Interviewer: The target is a thioredoxin-dependent peroxiredoxin from the Terrabacteria group: MGGGDPADPFSQERAGLRAAAAPVTAVPGTDLPDPPMLDAGGTATSVSAARAGRPAVVVLYRGAWCPFCNVALRVYREQLQPELLARGIALIAVSPQHPDGSLTMREKHDLDFAVLSDPGNRLAISLGVLTAPSPEAREAQLALGLDLEAVNADGTTGLPMPTTAIVDGAGRLVWIDVHPDYATRTEPHQVLDALDGLGIQGGVRG

The starting design is a 67-residue minibinder: NDELIEKFLLAMIALGVSHTGSKEQKEAYEIYEKILEAVEEKYGKNLSYSELVEKLAEAVEEYIKNR

Predicted structure:
């Protein structure tokens, strides 16, 4: 941060995440953990409540402050959500932020899917995808005005690795894609291909 | 293309996108949104996530050099 390259702590953080052993994650075939959460208005909910019996694509993201998350959720709104709606499948985004961060993300990108707050990163922990900024990245974040302890509902600095999970209508985890390097994301076409290969369809309205 | 992605992160931090609750954060989001709209106007809305990040990184870098 002094006279060096200002991106060095984040570059080093990402390099470390790419070099680390792959996380031991939840295995398809088990029930998706269903901890209590908050909707964007601060009302109690959960992934089960938000999907309302439909299959769902559940996206764990870092927060409204993250530029990669802003790009990803906009891409999902434009390219993934319409396809999921046509199939009767819910799209649910989850982060550790206070509900006002969920509201900000939803309003900023005119999101028409559920955006939930998971205080304590309970879903990320259960899926095995919890991480935290490196000490150097944490210092750089604070110097730039980002305080994760203030942003996260539980007062910690914990963050999910960006993760996309597919659950079937019974709530079973059937697919998971984990991105330890937080600049990368599951692409919409990968989700759609997975849904097609698994034969996942929601109920017909009508 | 890690170098371009790292420049994108740096440029977004320099624009103040990472700040919370500040006037600078609001102004930074407005600049970012205009850049995003210009990229989508030029390349369409069918870019993959990774393609869009690369194009945004290029556009933000150019914005910073020219402001």
């Amino acid at each position: 941060m002094g006279g060096g390259d200002p991106a060095d702590p984040f570059s080093q953080e990402r390099a470390g995440l790419r070099a680390a052993a792959a996380p031991v994650t939840a295995v398809p075939g088990t029930d998706l953990p269903d901890p209590p959460m908050l909707d964007a208005g601060g009302t109690a909910t959960s992934v089960s409540a938000a999907r309302a019996g439909r299959p769902a694509v559940v996206v764990l993201y870092r927060g409204a402050w993250c530029p990669f998350c802003n790009v990803a959720l906009r891409v999902y709104r434009e390219q993934l959500q319409p396809e999921l709606l046509a199939r009767g499948i819910a799209l649910i985004a989850v982060s550790p932020q206070h509900p006002d961060g969920s509201l900000t993300m939803r309003e900023k990108h005119d999101l028409d899917f559920a955006v939930l707050s998971d205080p304590g990163n309970r879903l990320a922990i259960s899926l095995g995808v919890l991480t935290a900024p490196s000490p150097e990245a944490r210092e750089a974040q604070l110097a730039l005005g980002l305080d994760l302890e203030a942003v996260n509902a539980d007062g910690t600095t914990g963050l999910p690795m960006p993760t996309t999970a597919i659950v079937d209508g019974a709530g079973r985890l059937v697919w998971i894609d984990v991105h330890p390097d937080y600049a990368t994301r599951t692409e919409p076409h990968q989700v759609l291909d997975a849904l097609d290969g698994l034969g996942i369809q929601g109920g017909v309205r009508g | 293309n890690d170098e371009l992605i790292e420049k994108f992160l740096l440029a977004m931090i320099a624009l103040g996108v990472s700040h919370t609750g500040s006037k600078e954060q609001k102004e930074a989001y407005e600049i970012y949104e205009k850049i995003l709209e210009a990229v989508e106007e030029k390349y369409g809305k069918n870019l993959s996530y990774s393609e869009l990040v690369e194009k945004l990184a290029e556009a933000v870098e150019e914005y910073i050099k020219n402001r």

Where does it sit?

Designer: All structures and binding effects here are computed predictions, not laboratory measurements. The binder's first helix lies against target F10, P67 and F68, with salt bridges to R14 and R18. Its second helix pairs acidic side chains with target R74, and its third covers target V71 and reaches A183 through E187.

Interviewer: The first candidate combines M12H and Y49F. Binder M12 touches target P67, while Y49 rests against target V71, A72 and A183 through R185, hydrogen bonding to the A183 backbone. Does the pair damage binding?

Designer: It doesn't; predicted binding is stable, and the starting design stays. H12 still touches target P67. F49 loses the A183 hydrogen bond but keeps the packing and adds target F68, suggesting that the ring matters more than its hydroxyl.

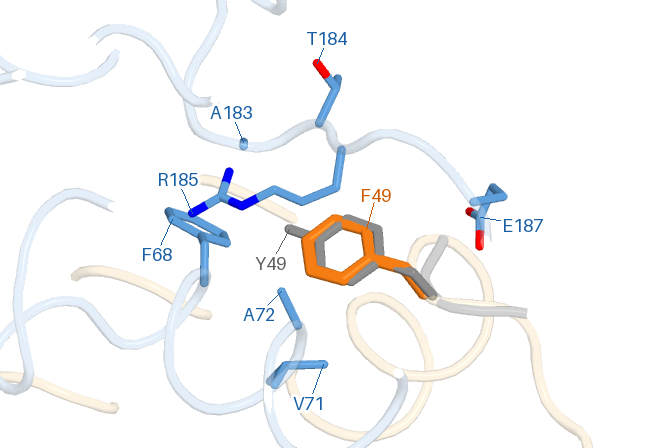
Y49F beside target F68, V71, A72 and A183, with the old side chain gray, the new one orange and target residues blue. The close-ups each come from a single predicted structure, whose polar contacts are dashed; a bond that most other predictions lack is treated as absent in the text.

Interviewer: In helix 2, L36 leans on target R74. If L36D were made, would binding suffer?

Designer: No, it is predicted to hold steady, and the mutation isn't kept. Aspartate forms a salt bridge with that arginine, perhaps making up for the lost packing.

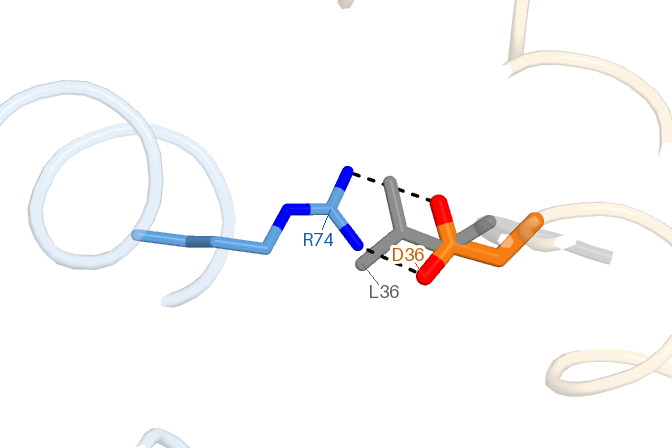
L36D beside target R74.

Interviewer: I5, in helix 1, contacts target F68. Would I5A bind better or worse than the best design so far?

Designer: Neither; the prediction is about the same, so isoleucine stays. Alanine only grazes target R14, F68 and A183, so bulk here seems dispensable.

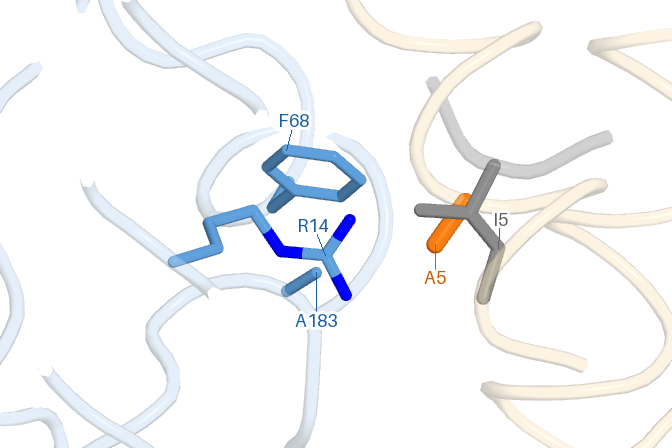
I5A near target R14, F68 and A183.

Interviewer: Binder loop residue S18 brushes target W65, G145 and L146. Does S18E harm binding?

Designer: It doesn't; modelled binding is about level, and serine remains. Glutamate just skims target G145, apparently finding no partner for its charge.

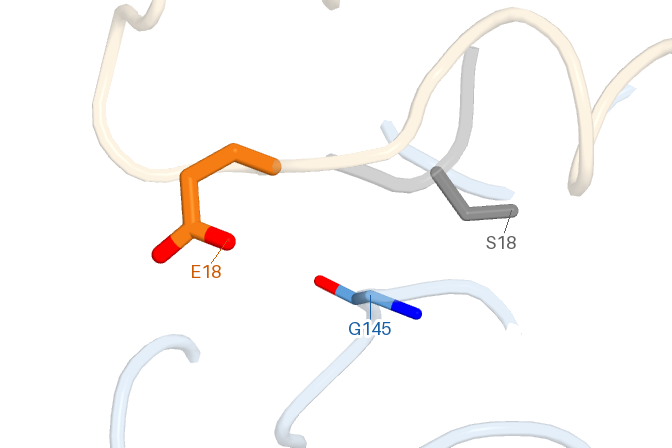
S18E near target G145, with the old binder laid onto the new pose.

Interviewer: Binder E6 hydrogen bonds to target S11 and forms a salt bridge with R14. S50, in helix 3, hydrogen bonds to target E187. Would binding suffer with E6D and S50E?

Designer: No, predicted binding actually improves, and this becomes the best design so far. D6 keeps the same partners. E50 retains the backbone hydrogen bond to target E187 but loses the side-chain one and brings like charges together. These contacts don't explain the gain, and neither mutation can be credited alone.

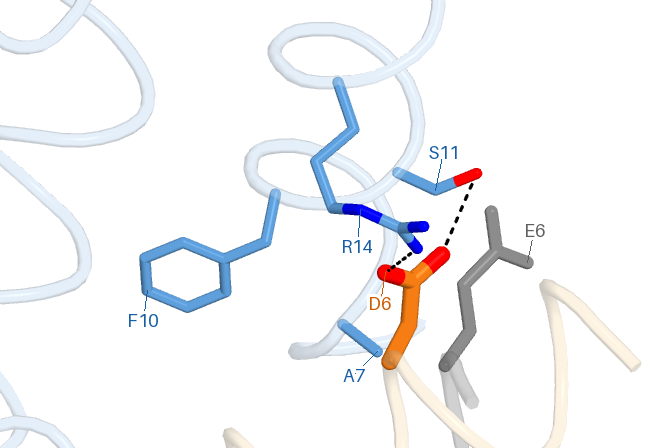
E6D among target A7, F10, S11 and R14.

Interviewer: Binder loop residue T20 hardly reaches target D100 and V151, while V53 in helix 3 meets target F68 and V71. Would T20K with V53M bind better or worse?

Designer: Worse, by prediction, so both are dropped. K20 settles against target V151 and M53 keeps valine's partners, while binder L9 loses contact with target Y182. The longer side chains may shift the fit, but either could be responsible.

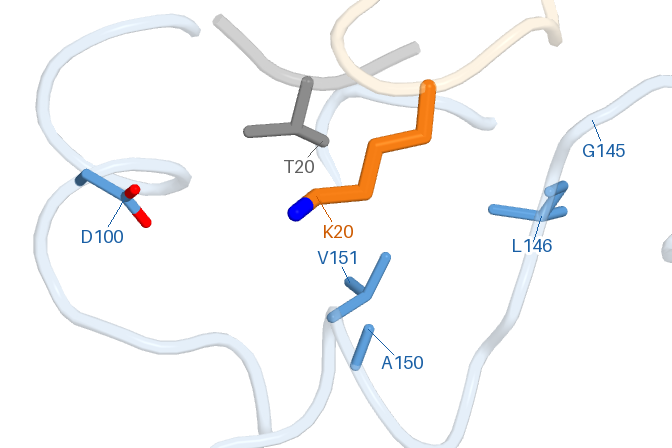
T20K near target D100, G145, L146, A150 and V151.

Interviewer: Binder E33 forms a salt bridge with target R74, and Y49 spans the patch from target V71 to R185. Do E33R and Y49N together damage binding?

Designer: They do; computed binding suffers, and neither is kept. R33 has no lasting target contact, and N49 loses target V71, A183 and T184. Reversing a charge beside arginine and removing a broad ring are both plausible costs.

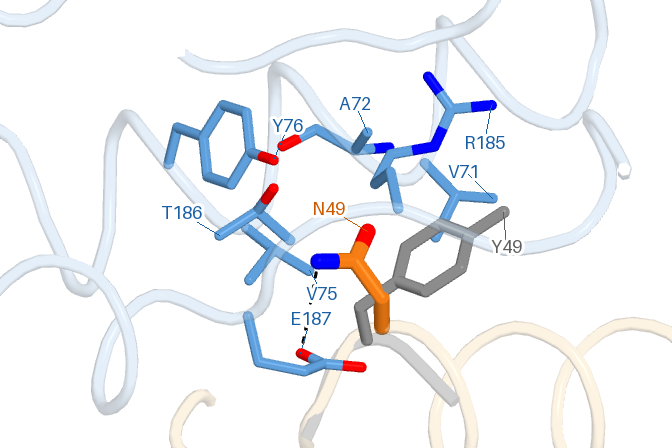
Y49N among target V71, A72, V75, R185 and E187.

Interviewer: In the best design so far, S18 rests against target L146. If S18F were made, would binding suffer?

Designer: No, it is expected to improve, and F18 is carried forward. The ring lies against target W65, P67 and N70, probably burying surface that serine is too small to cover.

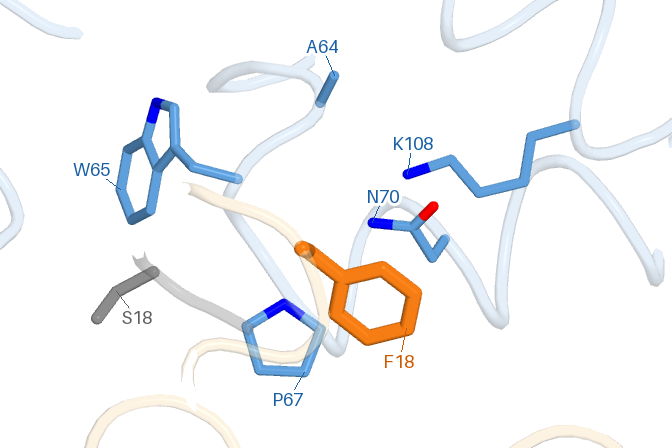
S18F near target W65, P67 and N70, with the old binder laid onto the new pose.

Interviewer: With that ring on target W65, P67 and N70, would F18A bind better or worse?

Designer: Worse than the best design so far, the prediction says. Alanine gives up those contacts and touches target L146 instead, which supports the value of a large side chain here.

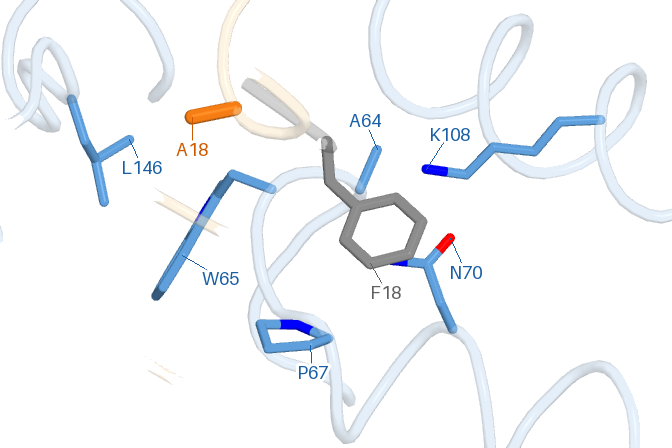
F18A with target W65, P67, N70 and L146.

Interviewer: F18H puts a different ring beside the same target residues. Does that hurt binding?

Designer: It does; predicted binding weakens, so phenylalanine stays. Histidine contacts target W65, L144, G145 and L146, and hydrogen bonds to the L144 backbone. Even with that bond, a smaller, more polar ring seems less suited to this largely hydrophobic patch.

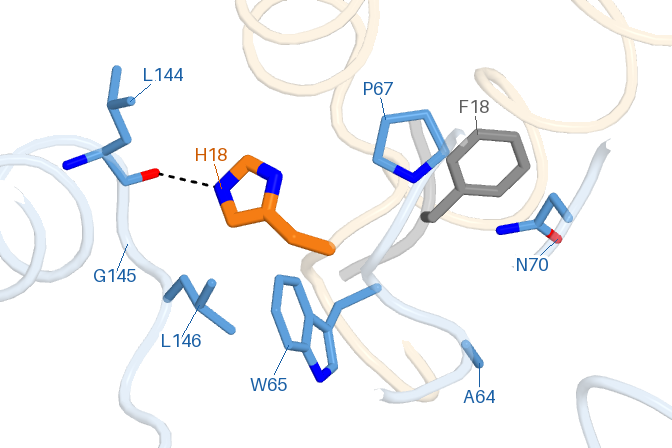
F18H with target W65, P67, N70, L144, G145 and L146.

Interviewer: K7, in helix 1, has no persistent target contact, and L52, in helix 3, touches target V71. Would binding suffer with K7Y and L52F?

Designer: Yes, the predicted loss is large, and both are discarded. Y7 grazes target G2 through G4, while F52 touches target V71 and V75. A bulkier residue 52 might disturb the helix packing, but the contacts neither explain the drop nor single out a mutation.

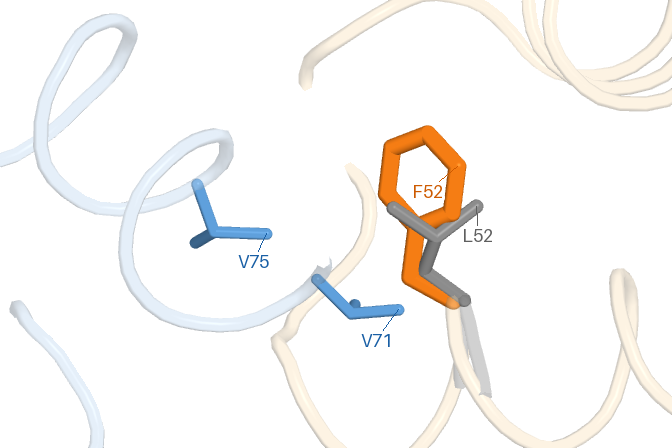
L52F beside target V71 and V75.

Interviewer: Y32, in helix 2, makes only glancing contact with target V71. Would Y32F bind better or worse?

Designer: Better, according to the prediction, making this the best design so far. F32 now nestles against target V71. Losing the hydroxyl probably lets the ring sit more comfortably by this nonpolar side chain.

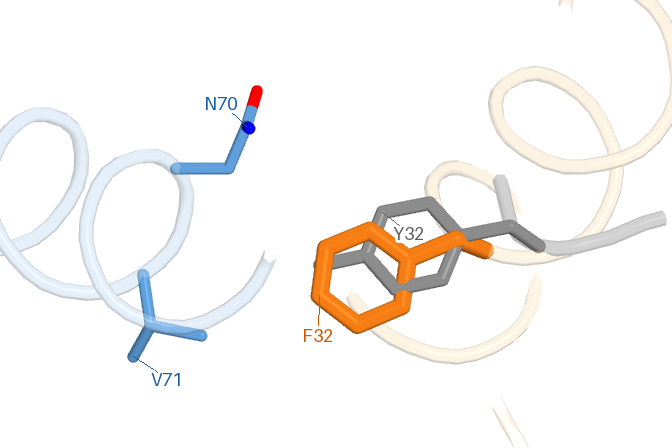
Y32F beside target N70 and V71.

Interviewer: Binder F18 now contacts target F10, W65, Q141, L144 and L146, and binder loop residue N46 skims target Q79. Do F18S and N46D together damage binding?

Designer: They do; modelled binding is far worse, and neither is kept. S18 retains only its packing against target L146, and binder T20 loses its hydrogen bonds to target G145. D46 still skims target Q79. The earlier single mutations point to the missing ring, though N46D may contribute.

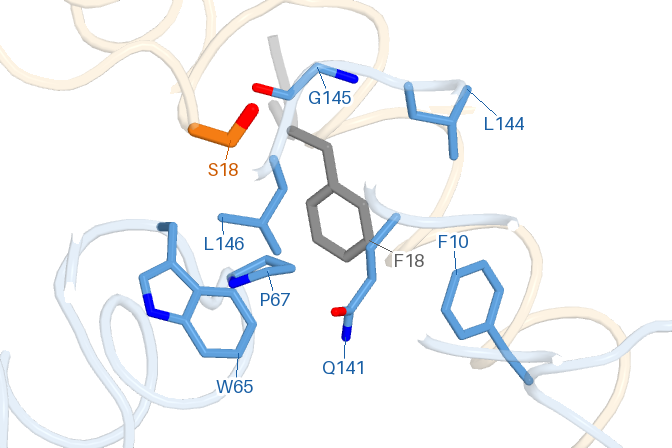
F18S among target F10, W65, Q141, L144, G145 and L146.

Interviewer: Binder loop residue K45 forms a salt bridge with target E78 and a backbone hydrogen bond to Q79. Y49 still covers target V71, A72 and A183 through R185. Would binding suffer with K45P and Y49E?

Designer: Yes, it is predicted to suffer, so both are left behind. Proline keeps the hydrogen bond but loses the salt bridge. E49 gives up much of the ring's packing and sits near negatively charged target E187. Either change could account for the decline.

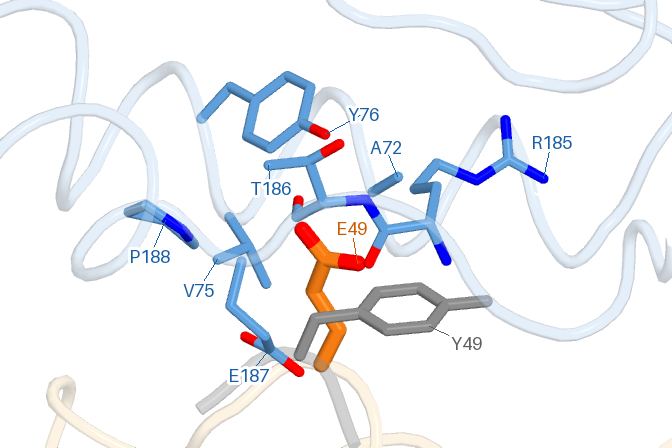
Y49E among target A72, V75, R185 and E187.

Interviewer: Binder D6 touches target S11 and pairs with R14. Would D6G bind better or worse?

Designer: Neither; computed binding is about the same, and aspartate stays. Glycine scarcely reaches target R14, so this salt bridge appears optional.

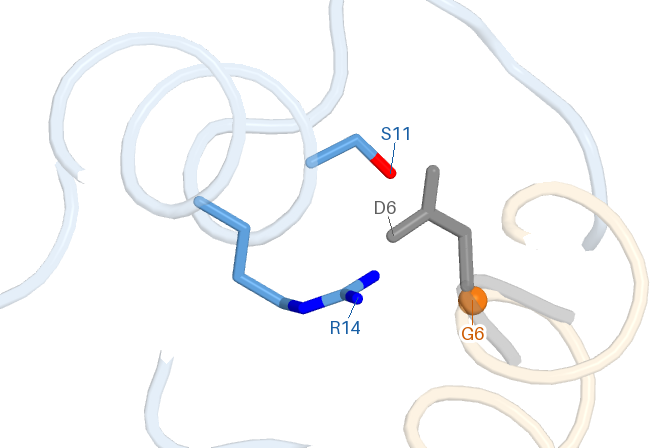
D6G near target S11 and R14.

Interviewer: D6Q replaces that same aspartate beside target S11 and R14. Does it damage binding?

Designer: It doesn't; predicted binding holds, and D6 is retained. Glutamine touches target S11 and hydrogen bonds to target D8 and R14, again suggesting that this position needs no negative charge.

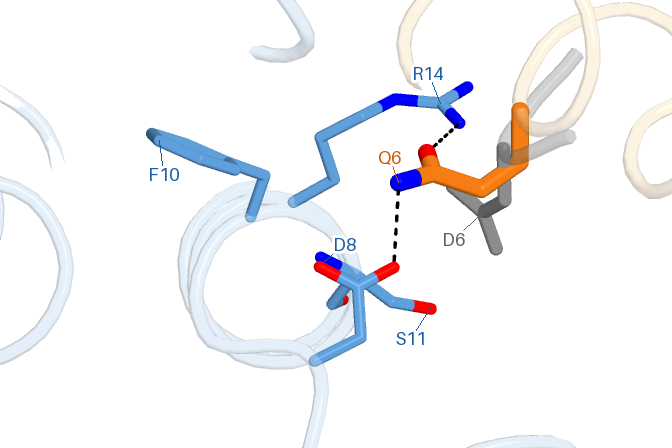
D6Q with target D8, F10, S11 and R14.

Interviewer: E37, in helix 2, lightly brushes target R74. If E37H were made, would binding suffer?

Designer: No, it is expected to hold steady, and the mutation isn't adopted. Histidine makes no consistent target contact, and there is probably little to lose here.

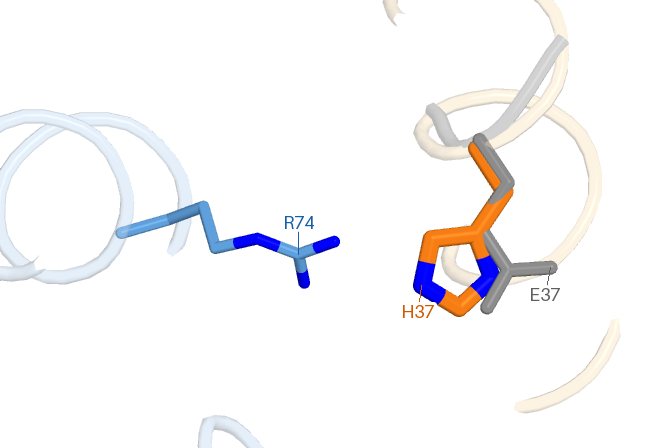
E37H near target R74.

Interviewer: Which design is best overall?

Designer: The one carrying E6D, S18F, Y32F and S50E, which has a confidently modelled interface and is predicted to bind far better than the start: NDELIDKFLLAMIALGVFHTGSKEQKEAYEIFEKILEAVEEKYGKNLSYEELVEKLAEAVEEYIKNR

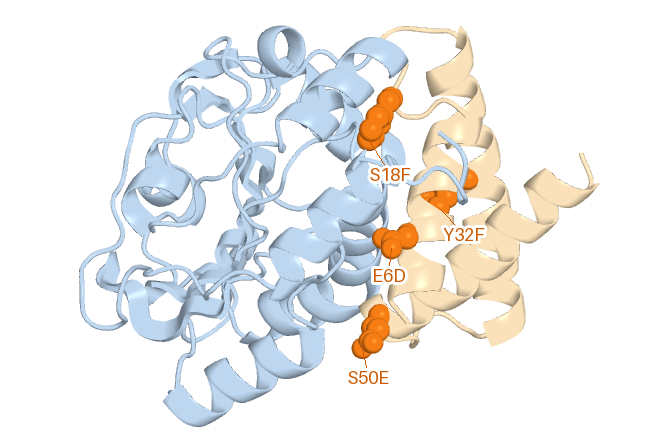
The final complex, with the target pale blue, the binder pale orange and side chains that differ from the start as orange spheres.

Interviewer: What does this target want from a binder?

Designer: The predictions favor hydrophobic rings in particular places. Phenylalanine at binder position 18 covers target F10, W65, L144 and L146, and fares better than serine, alanine or histidine. Phenylalanine at 32 suits target V71. Position 49 seems to prefer tyrosine or phenylalanine, though that evidence comes from paired mutations.

Around these, the favored design keeps nonpolar F8, L9 and I13 over the patch formed by target F10, P67, F68 and L144. Binder D2 pairs with target R14 and R18, binder E33 and E40 with target R74, and binder K45 with target E78, although none of those bridges is tested alone. D6 and E50 are favored as a pair, while positions 5, 6, 36 and 37 tolerate the substitutions tried.

The predictions argue against small or polar residues at 18. Less certainly, since the changes come in pairs, they also disfavor removing the ring at 49, reversing the charge at 33, proline at 45, and extra bulk at 52 or 53.